Q: The target is a ThiS family protein from Moorella thermoacetica.

Target sequence: MTTIKVQYFGVPRLLTGKARDVFSFPGDGVTLEAILARIGEAYGPQVLRECRRYLIVAHDPHTGRQHRVSPGAEGCLLSNGWTLQFITPITGG

Starting minibinder sequence: SKMREYLISQIKKYLKIMEAGDTSEEVLNKLYNPVFDFYDSQEEISDELAEHFERLSNAHFYLSQGMRGYLEIYKNTLRKILKMLQ

Co-folded model of the target and the binder:
Amino acid sequence: MTTIKVQYFGVPRLLTGKARDVFSFPGDGVTLEAILARIGEAYGPQVLRECRRYLIVAHDPHTGRQHRVSPGAEGCLLSNGWTLQFITPITGG
Amino acid sequence: SKMREYLISQIKKYLKIMEAGDTSEEVLNKLYNPVFDFYDSQEEISDELAEHFERLSNAHFYLSQGMRGYLEIYKNTLRKILKMLQ
Repeated sequence: MTTIKVQYFGVPRLLTGKARDVFSFPGDGVTLEAILARIGEAYGPQVLRECRRYLIVAHDPHTGRQHRVSPGAEGCLLSNGWTLQFITPITGG
Repeated sequence: SKMREYLISQIKKYLKIMEAGDTSEEVLNKLYNPVFDFYDSQEEISDELAEHFERLSNAHFYLSQGMRGYLEIYKNTLRKILKMLQ
């Protein structure tokens, strides 16, 4: 069982109406695509499309480190207790 | 209220540490949980305060990627959050 927290800021927070979601998945580890699919199921394709406009970052609570995760990256597995955040891309950087 | 007061104390503590010159990733990571545990506990938060938490999250990430120009943004955002919480 892998449980993932998703934190929402800005527009995603307004669209979902929540500060966070908690999703549970069978097995050890979960792909970013599976998490995004849950967001699409919960809020519809427009909200999912908005979330995809951000840099997606995973936070490991045990190390305190943040990792950029990419939907197209192979085998990008998130572990139990990790948190996703949506980070505004910087222009010109 | 207890979580609010804890966050206030942690922001004050780590701002002092950073102003004394210790701005390592280890120091910055110490604030992650106090900040975002507070944010997660708030169902009703002003748009202004929520914007500061978003800015802090973004600055923290870019600092972790080596973008040191975000340090002043990170510190100033903490000061704004502190002002709004007090």

A: Every structure here, and every gain, loss or lack of change, is a computational estimate rather than a measurement.

Q: What does p.Glu54Ala/p.Ser64Ala do in the binder's helix 3?

A: Predicted binding is weaker, so the starting design remains the baseline. Ala54 rests against target Phe9 as the glutamate does, while Ala64 gives up a faint contact with target Gln66. Nearby, binder Phe61 loses its packing against target Val57 and Ile87. That lost hydrophobic contact may matter, but neither edit can be singled out.

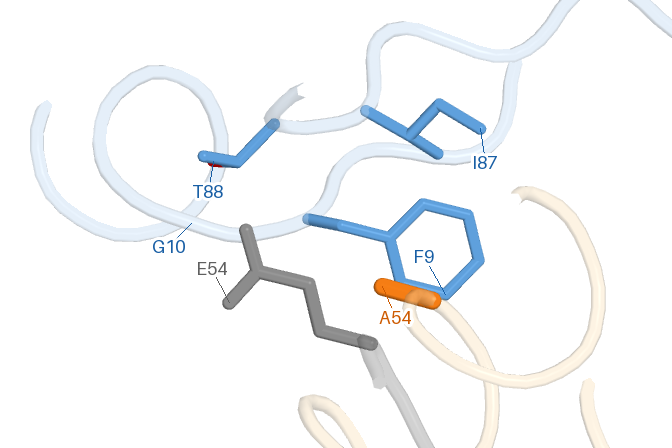
The p.Glu54Ala site, with the old side chain gray, the new one orange, and target Phe9, Gly10, Ile87 and Thr88 blue. In every panel, a dashed line is a polar contact in that particular model; the text follows the consensus of the predictions, so the two can differ.

Q: What about p.Glu54Arg/p.Asn58Phe, in the same helix?

A: Predicted binding is essentially unchanged, and the pair is not kept. Arg54 reaches beyond target Phe9 to hydrogen-bond with the backbone of target Thr88 and Pro89. Phe58 trades the asparagine's backbone bond to target Thr88 for added packing against target Leu55, Pro89 and Ile90. Binder Phe61 and Tyr62 each give up a contact, so gains and losses may cancel.

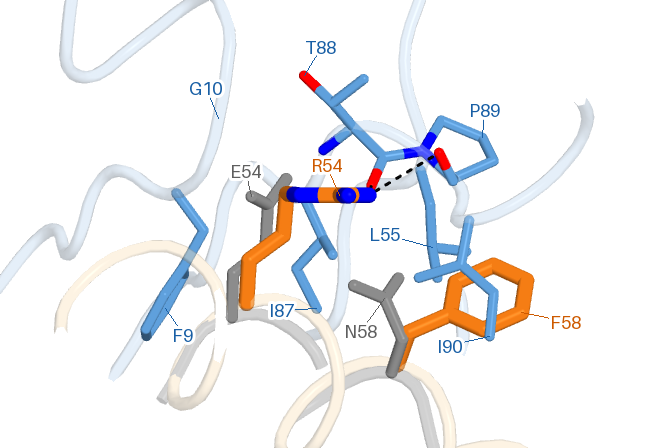
The p.Glu54Arg/p.Asn58Phe edits with target Phe9, Gly10, Leu55 and Ile87 through Ile90.

Q: How does p.Asn76Asp fare in helix 4?

A: It comes out ahead in the prediction and becomes the baseline. The edit replaces a neutral amide with a similarly sized, negatively charged group. Neither residue makes lasting contact with the target, so the contacts do not explain the gain.

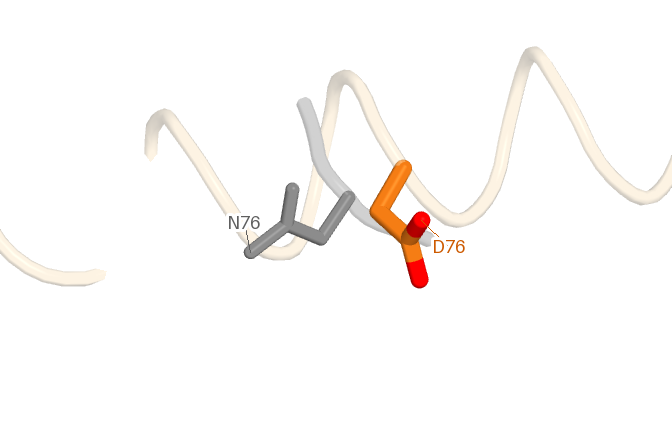
The p.Asn76Asp site, with no target residue near enough to draw.

Q: And p.Lys16Glu in helix 1?

A: Predicted affinity decreases, and Lys16 stays. The charge is reversed at a position where neither side chain engages the target. Binder Asn29 and Gln42 actually gain contacts with target Gly64 and Arg20, respectively, which leaves the decline unexplained.

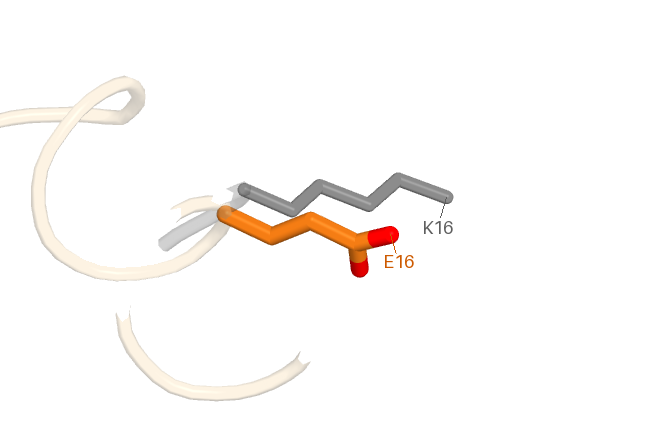
A close-up of p.Lys16Glu, with no target residue in drawing range.

Q: What happens with p.Tyr32Glu in helix 2?

A: Predicted binding is much weaker, so the baseline stands. Tyr32 lies against target His59 and Gln85 and hydrogen-bonds to the latter. Glu32 bonds to target His59 and touches target Gly64 but no longer engages Gln85, and binder Phe36 shifts off target Gln7 and Phe9. A charged, flexible side chain is probably a poor substitute for the ring's broad surface.

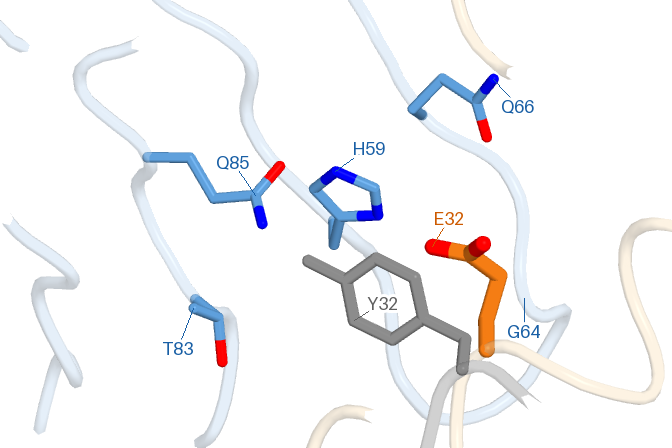
The p.Tyr32Glu edit among target His59, Gly64, Gln66, Thr83 and Gln85.

Q: What does p.Asp37Ser/p.Ile45Met do in helix 2 and the following loop?

A: This variant comes out far behind in the prediction and is dropped. Ser37 loses the aspartate's glancing contact with target Lys5, while position 45 keeps its backbone hydrogen bond to target Arg13. Binder Tyr32, Phe36 and Asp40 lose packing against target Gln85, Phe9 and Arg20, respectively. Helix 2 may sit less well, though either edit could be responsible.

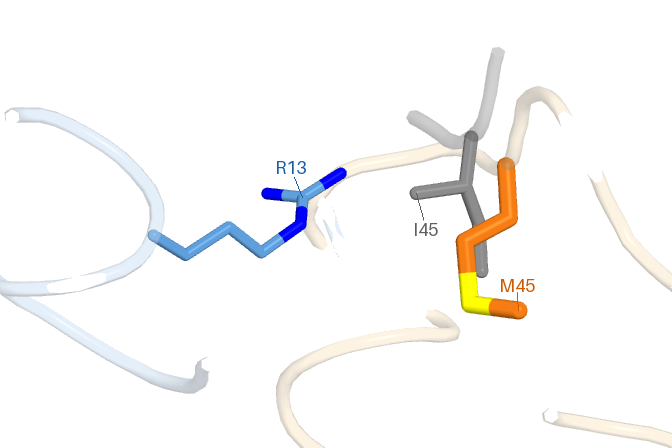
The p.Ile45Met edit beside target Arg13.

Q: How about p.Tyr62Leu in helix 3?

A: It is predicted to destabilize the complex greatly, so Tyr62 is retained. The tyrosine nestles against target Leu55, Ile87 and Ile90 and hydrogen-bonds to the backbone of target Thr88 and Ile90. Leucine keeps only the packing against Ile90. This patch appears to suit a ring that covers nonpolar side chains while its hydroxyl meets exposed backbone.

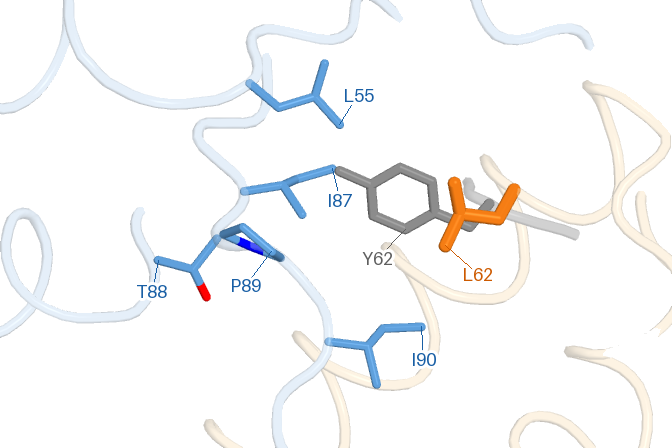
The p.Tyr62Leu edit with target Leu55 and Ile87 through Ile90.

Q: And its neighbor, p.Phe61Thr?

A: Predicted binding is reduced, and the edit is discarded. Phe61 covers target Val57 and Ile87. Threonine still meets Ile87 and hydrogen-bonds to target Gln66, but loses Val57, while binder Tyr32 lets go of target Gln85. The new polar contact seemingly cannot repay the loss of the large ring.

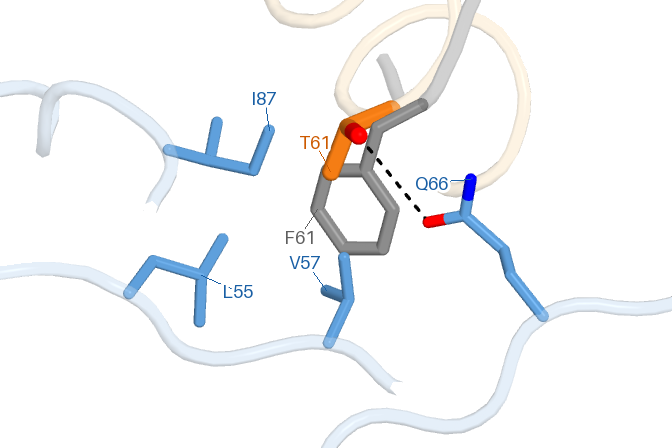
The p.Phe61Thr edit with target Leu55, Val57, Gln66 and Ile87.

Q: What is the effect of p.Asp47Pro, early in helix 3?

A: Predicted affinity decreases sharply, so Asp47 stays. The aspartate forms a salt bridge with target Arg13, whereas proline has no stable contact with the target. Losing that charge pair is a likely cause, and proline's constraint on the backbone may contribute.

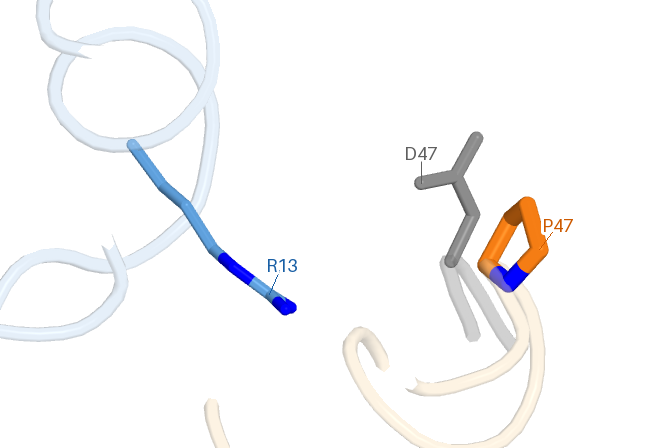
The p.Asp47Pro edit next to target Arg13.

Q: What does p.Leu31Val do in helix 2?

A: Predicted binding is stronger, and Val31 joins Asp76 in the baseline. Neither leucine nor the smaller valine holds a target contact. Elsewhere, binder Phe36 moves from target Phe9 onto target His59 and Thr83, and the backbone of binder Gln42 bonds to target Arg20. The benefit may be indirect, through how the helix settles, although similar Phe36 shifts also appear in variants that fall behind.

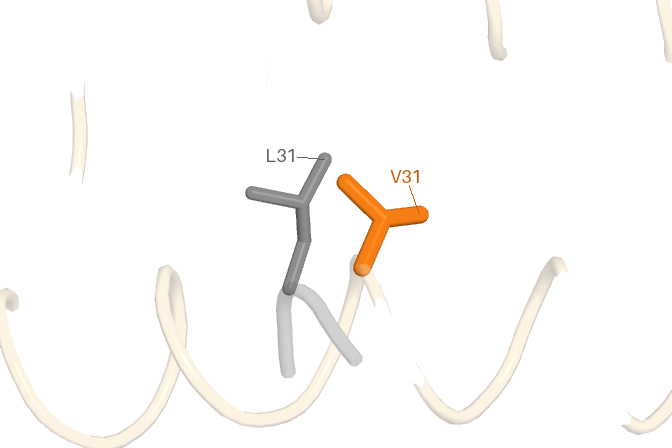
The p.Leu31Val site, with no target residue close enough to show.

Q: And p.Glu43Asp, in the loop after helix 2?

A: The prediction is about level, so the baseline keeps Glu43. Both side chains only graze target Arg20. Shortening the residue while preserving its charge apparently matters little at such a marginal contact.

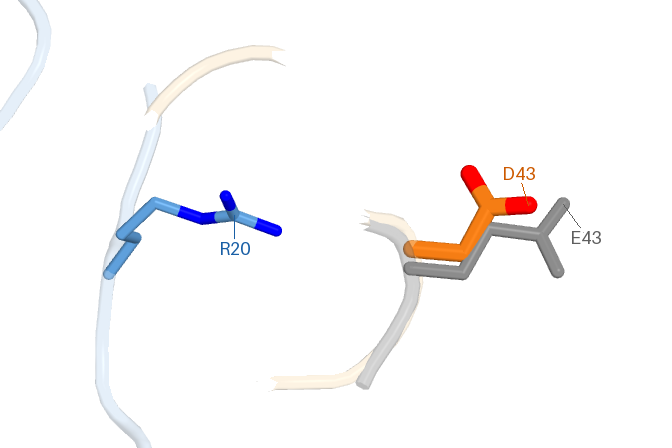
The p.Glu43Asp edit near target Arg20.

Q: How does p.Ser1Asp/p.Lys75Ile compare?

A: Predicted affinity holds roughly steady, and neither edit is carried forward. Position 1 is at the binder's amino terminus and position 75 is in helix 4. Both edits make the binder more negative, but neither position engages the target before or after.

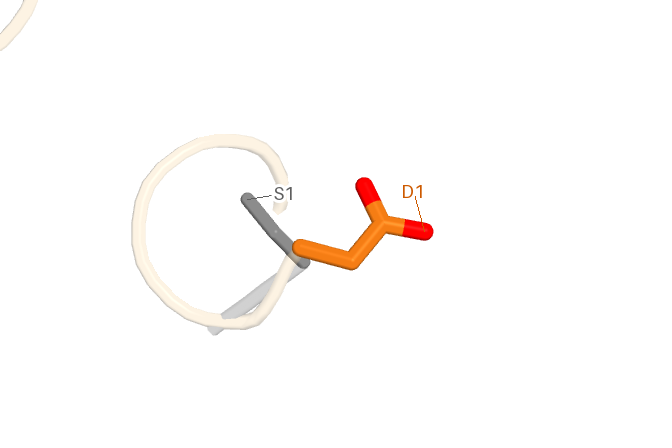
A close-up of p.Ser1Asp, with no target residue near enough to include.

Q: What about p.Phe36Arg/p.Asp47Glu, in helices 2 and 3?

A: The pair comes out behind in the prediction and is set aside. Phe36 sits against target Gln7, His59 and Thr83, whereas Arg36 offers only a hydrogen bond to His59. Glu47 preserves the salt bridge to target Arg13. Lost aromatic packing is a plausible explanation, though this variant does not separate the edits.

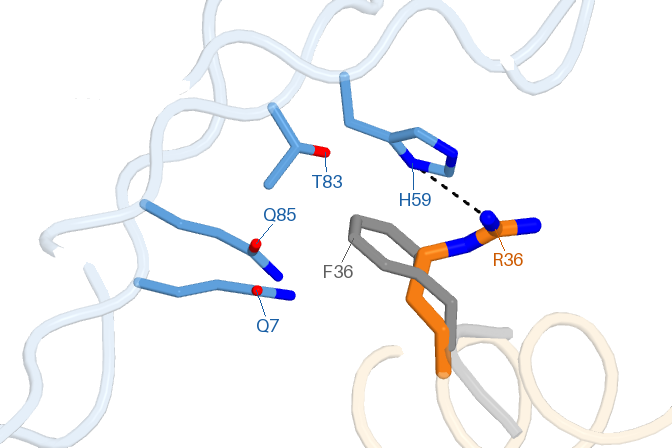
The p.Phe36Arg edit among target Gln7, His59, Thr83 and Gln85.

Q: What follows from p.Phe53Glu in helix 3?

A: It is predicted to destabilize the complex, so Phe53 remains. Both residues touch target Phe9, so the difference may lie in the kind of contact. A carboxylate is costly to remove from water and is probably a poorer partner for that ring than another aromatic group.

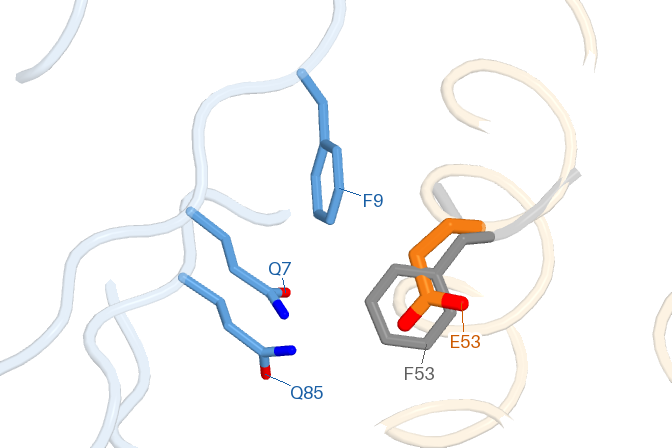
The p.Phe53Glu edit with target Gln7, Phe9 and Gln85.

Q: And p.Leu7Ala/p.Leu63Ala, in helices 1 and 3?

A: Predicted affinity increases, and both alanines enter the baseline. Neither position has a steady hold on the target, before or after. Elsewhere, binder Asn33 gains a hydrogen bond to the backbone of target Pro61, binder Tyr39 meets target Phe9, and binder Asp40 forms a salt bridge with target Arg20, while some helix 3 contacts lapse. Smaller side chains may let the helices settle differently, but each edit's share is unknown.

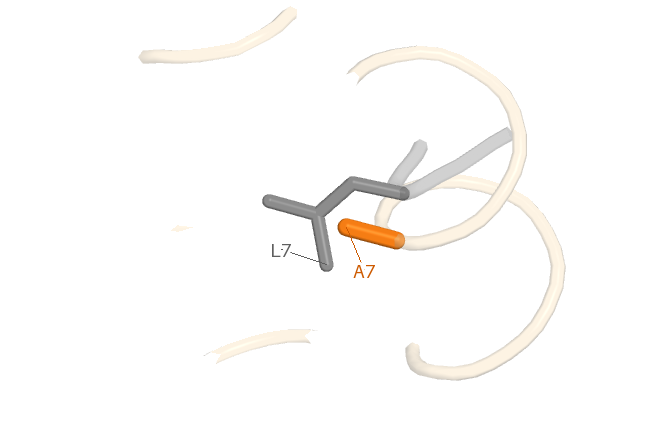
The p.Leu7Ala site, with no target residue within drawing distance.

Q: What does p.Asn33Gln/p.Phe61Tyr do in helices 2 and 3?

A: Predicted binding is about the same, leaving the baseline in place. Gln33 keeps the hydrogen bond to target His59 and leans on target Pro61 instead of bonding to its backbone. Tyr61 reproduces the phenylalanine's contacts with target Leu55, Val57, Gln66 and Arg68, suggesting that either ring fits there.

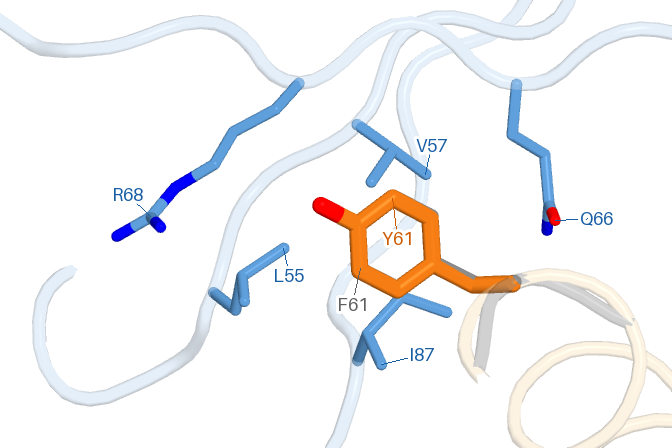
The p.Phe61Tyr edit with target Leu55, Val57, Gln66, Arg68 and Ile87.

Q: How about p.Tyr32Phe/p.Asn33Gln, both in helix 2?

A: Predicted binding is reduced, and the variant is not adopted. Phe32 lies against target His59 and Gln66 but lacks the hydroxyl for bonding to target Gln85. Gln33 again keeps its bond to target His59 and loses the one to target Pro61. Since Gln33 also appears in the preceding neutral variant, the missing hydroxyl is the likelier cause, though neither edit is tested alone.

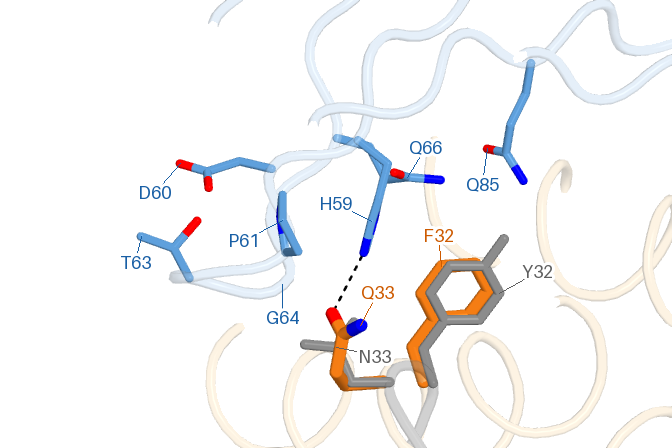
The p.Tyr32Phe/p.Asn33Gln edits with target residues including His59, Pro61, Gln66 and Gln85.

Q: What happens with p.Glu54Val/p.Phe61Leu in helix 3?

A: Predicted binding is far weaker, and the baseline is retained. Val54 keeps the contact with target Phe9 and adds target Ile87. Leu61 still touches target Leu55, Gln66 and Arg68, but loses target Val57 and its own backbone bond to Gln66. Thr61 also misses Val57, which suggests a ring spans this patch better, although Val54 may share the blame.

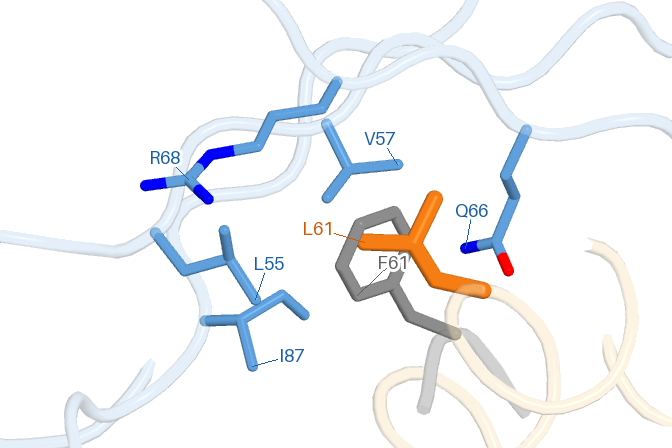
The p.Phe61Leu edit among target Leu55, Val57, Gln66, Arg68 and Ile87.

Q: Which design is best overall?

A: The one carrying p.Leu7Ala/p.Leu31Val/p.Leu63Ala/p.Asn76Asp. Its predicted binding is much stronger than the starting design's, and its interface is modelled with confidence.

Its sequence: SKMREYAISQIKKYLKIMEAGDTSEEVLNKVYNPVFDFYDSQEEISDELAEHFERLSNAHFYASQGMRGYLEIYKDTLRKILKMLQ

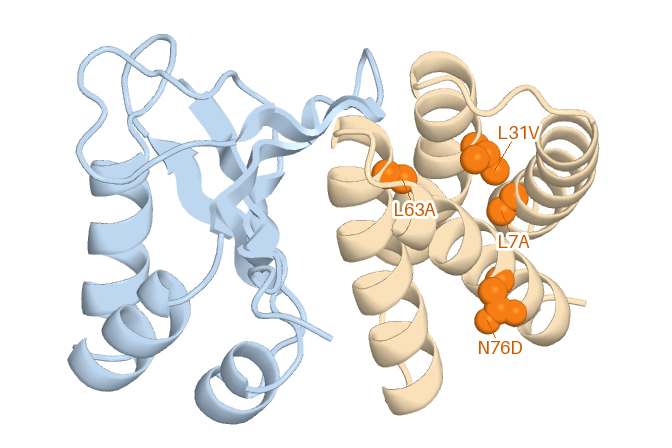
The whole final complex, with the target pale blue, the binder pale orange and side chains that differ from the start as orange spheres.

Q: What does this target want from a binder?

A: The predictions favor aromatic side chains along binder helices 2 and 3. Tyrosine suits position 32, against target His59 and Gln85, and position 62, against the target's Ile87 to Ile90 loop, apparently because it both packs and hydrogen-bonds. Phenylalanine suits position 36, by target Gln7, His59 and Thr83, and position 53, on target Phe9. Position 61 seems to accept either ring over target Leu55 and Val57.

Around these rings, the favored design pairs acids with the target's basic residues: binder Asp47 with Arg13, binder Asp40 with Lys5 and Arg20, and binder Glu25 with Arg65.

The predictions argue against replacing the interface rings with charged or smaller side chains, and against proline at position 47. All the predicted gains come from positions without steady target contact, so they favor preserving the binding face while adjusting the residues around it, case by case, since p.Lys16Glu shows that such edits can also cost.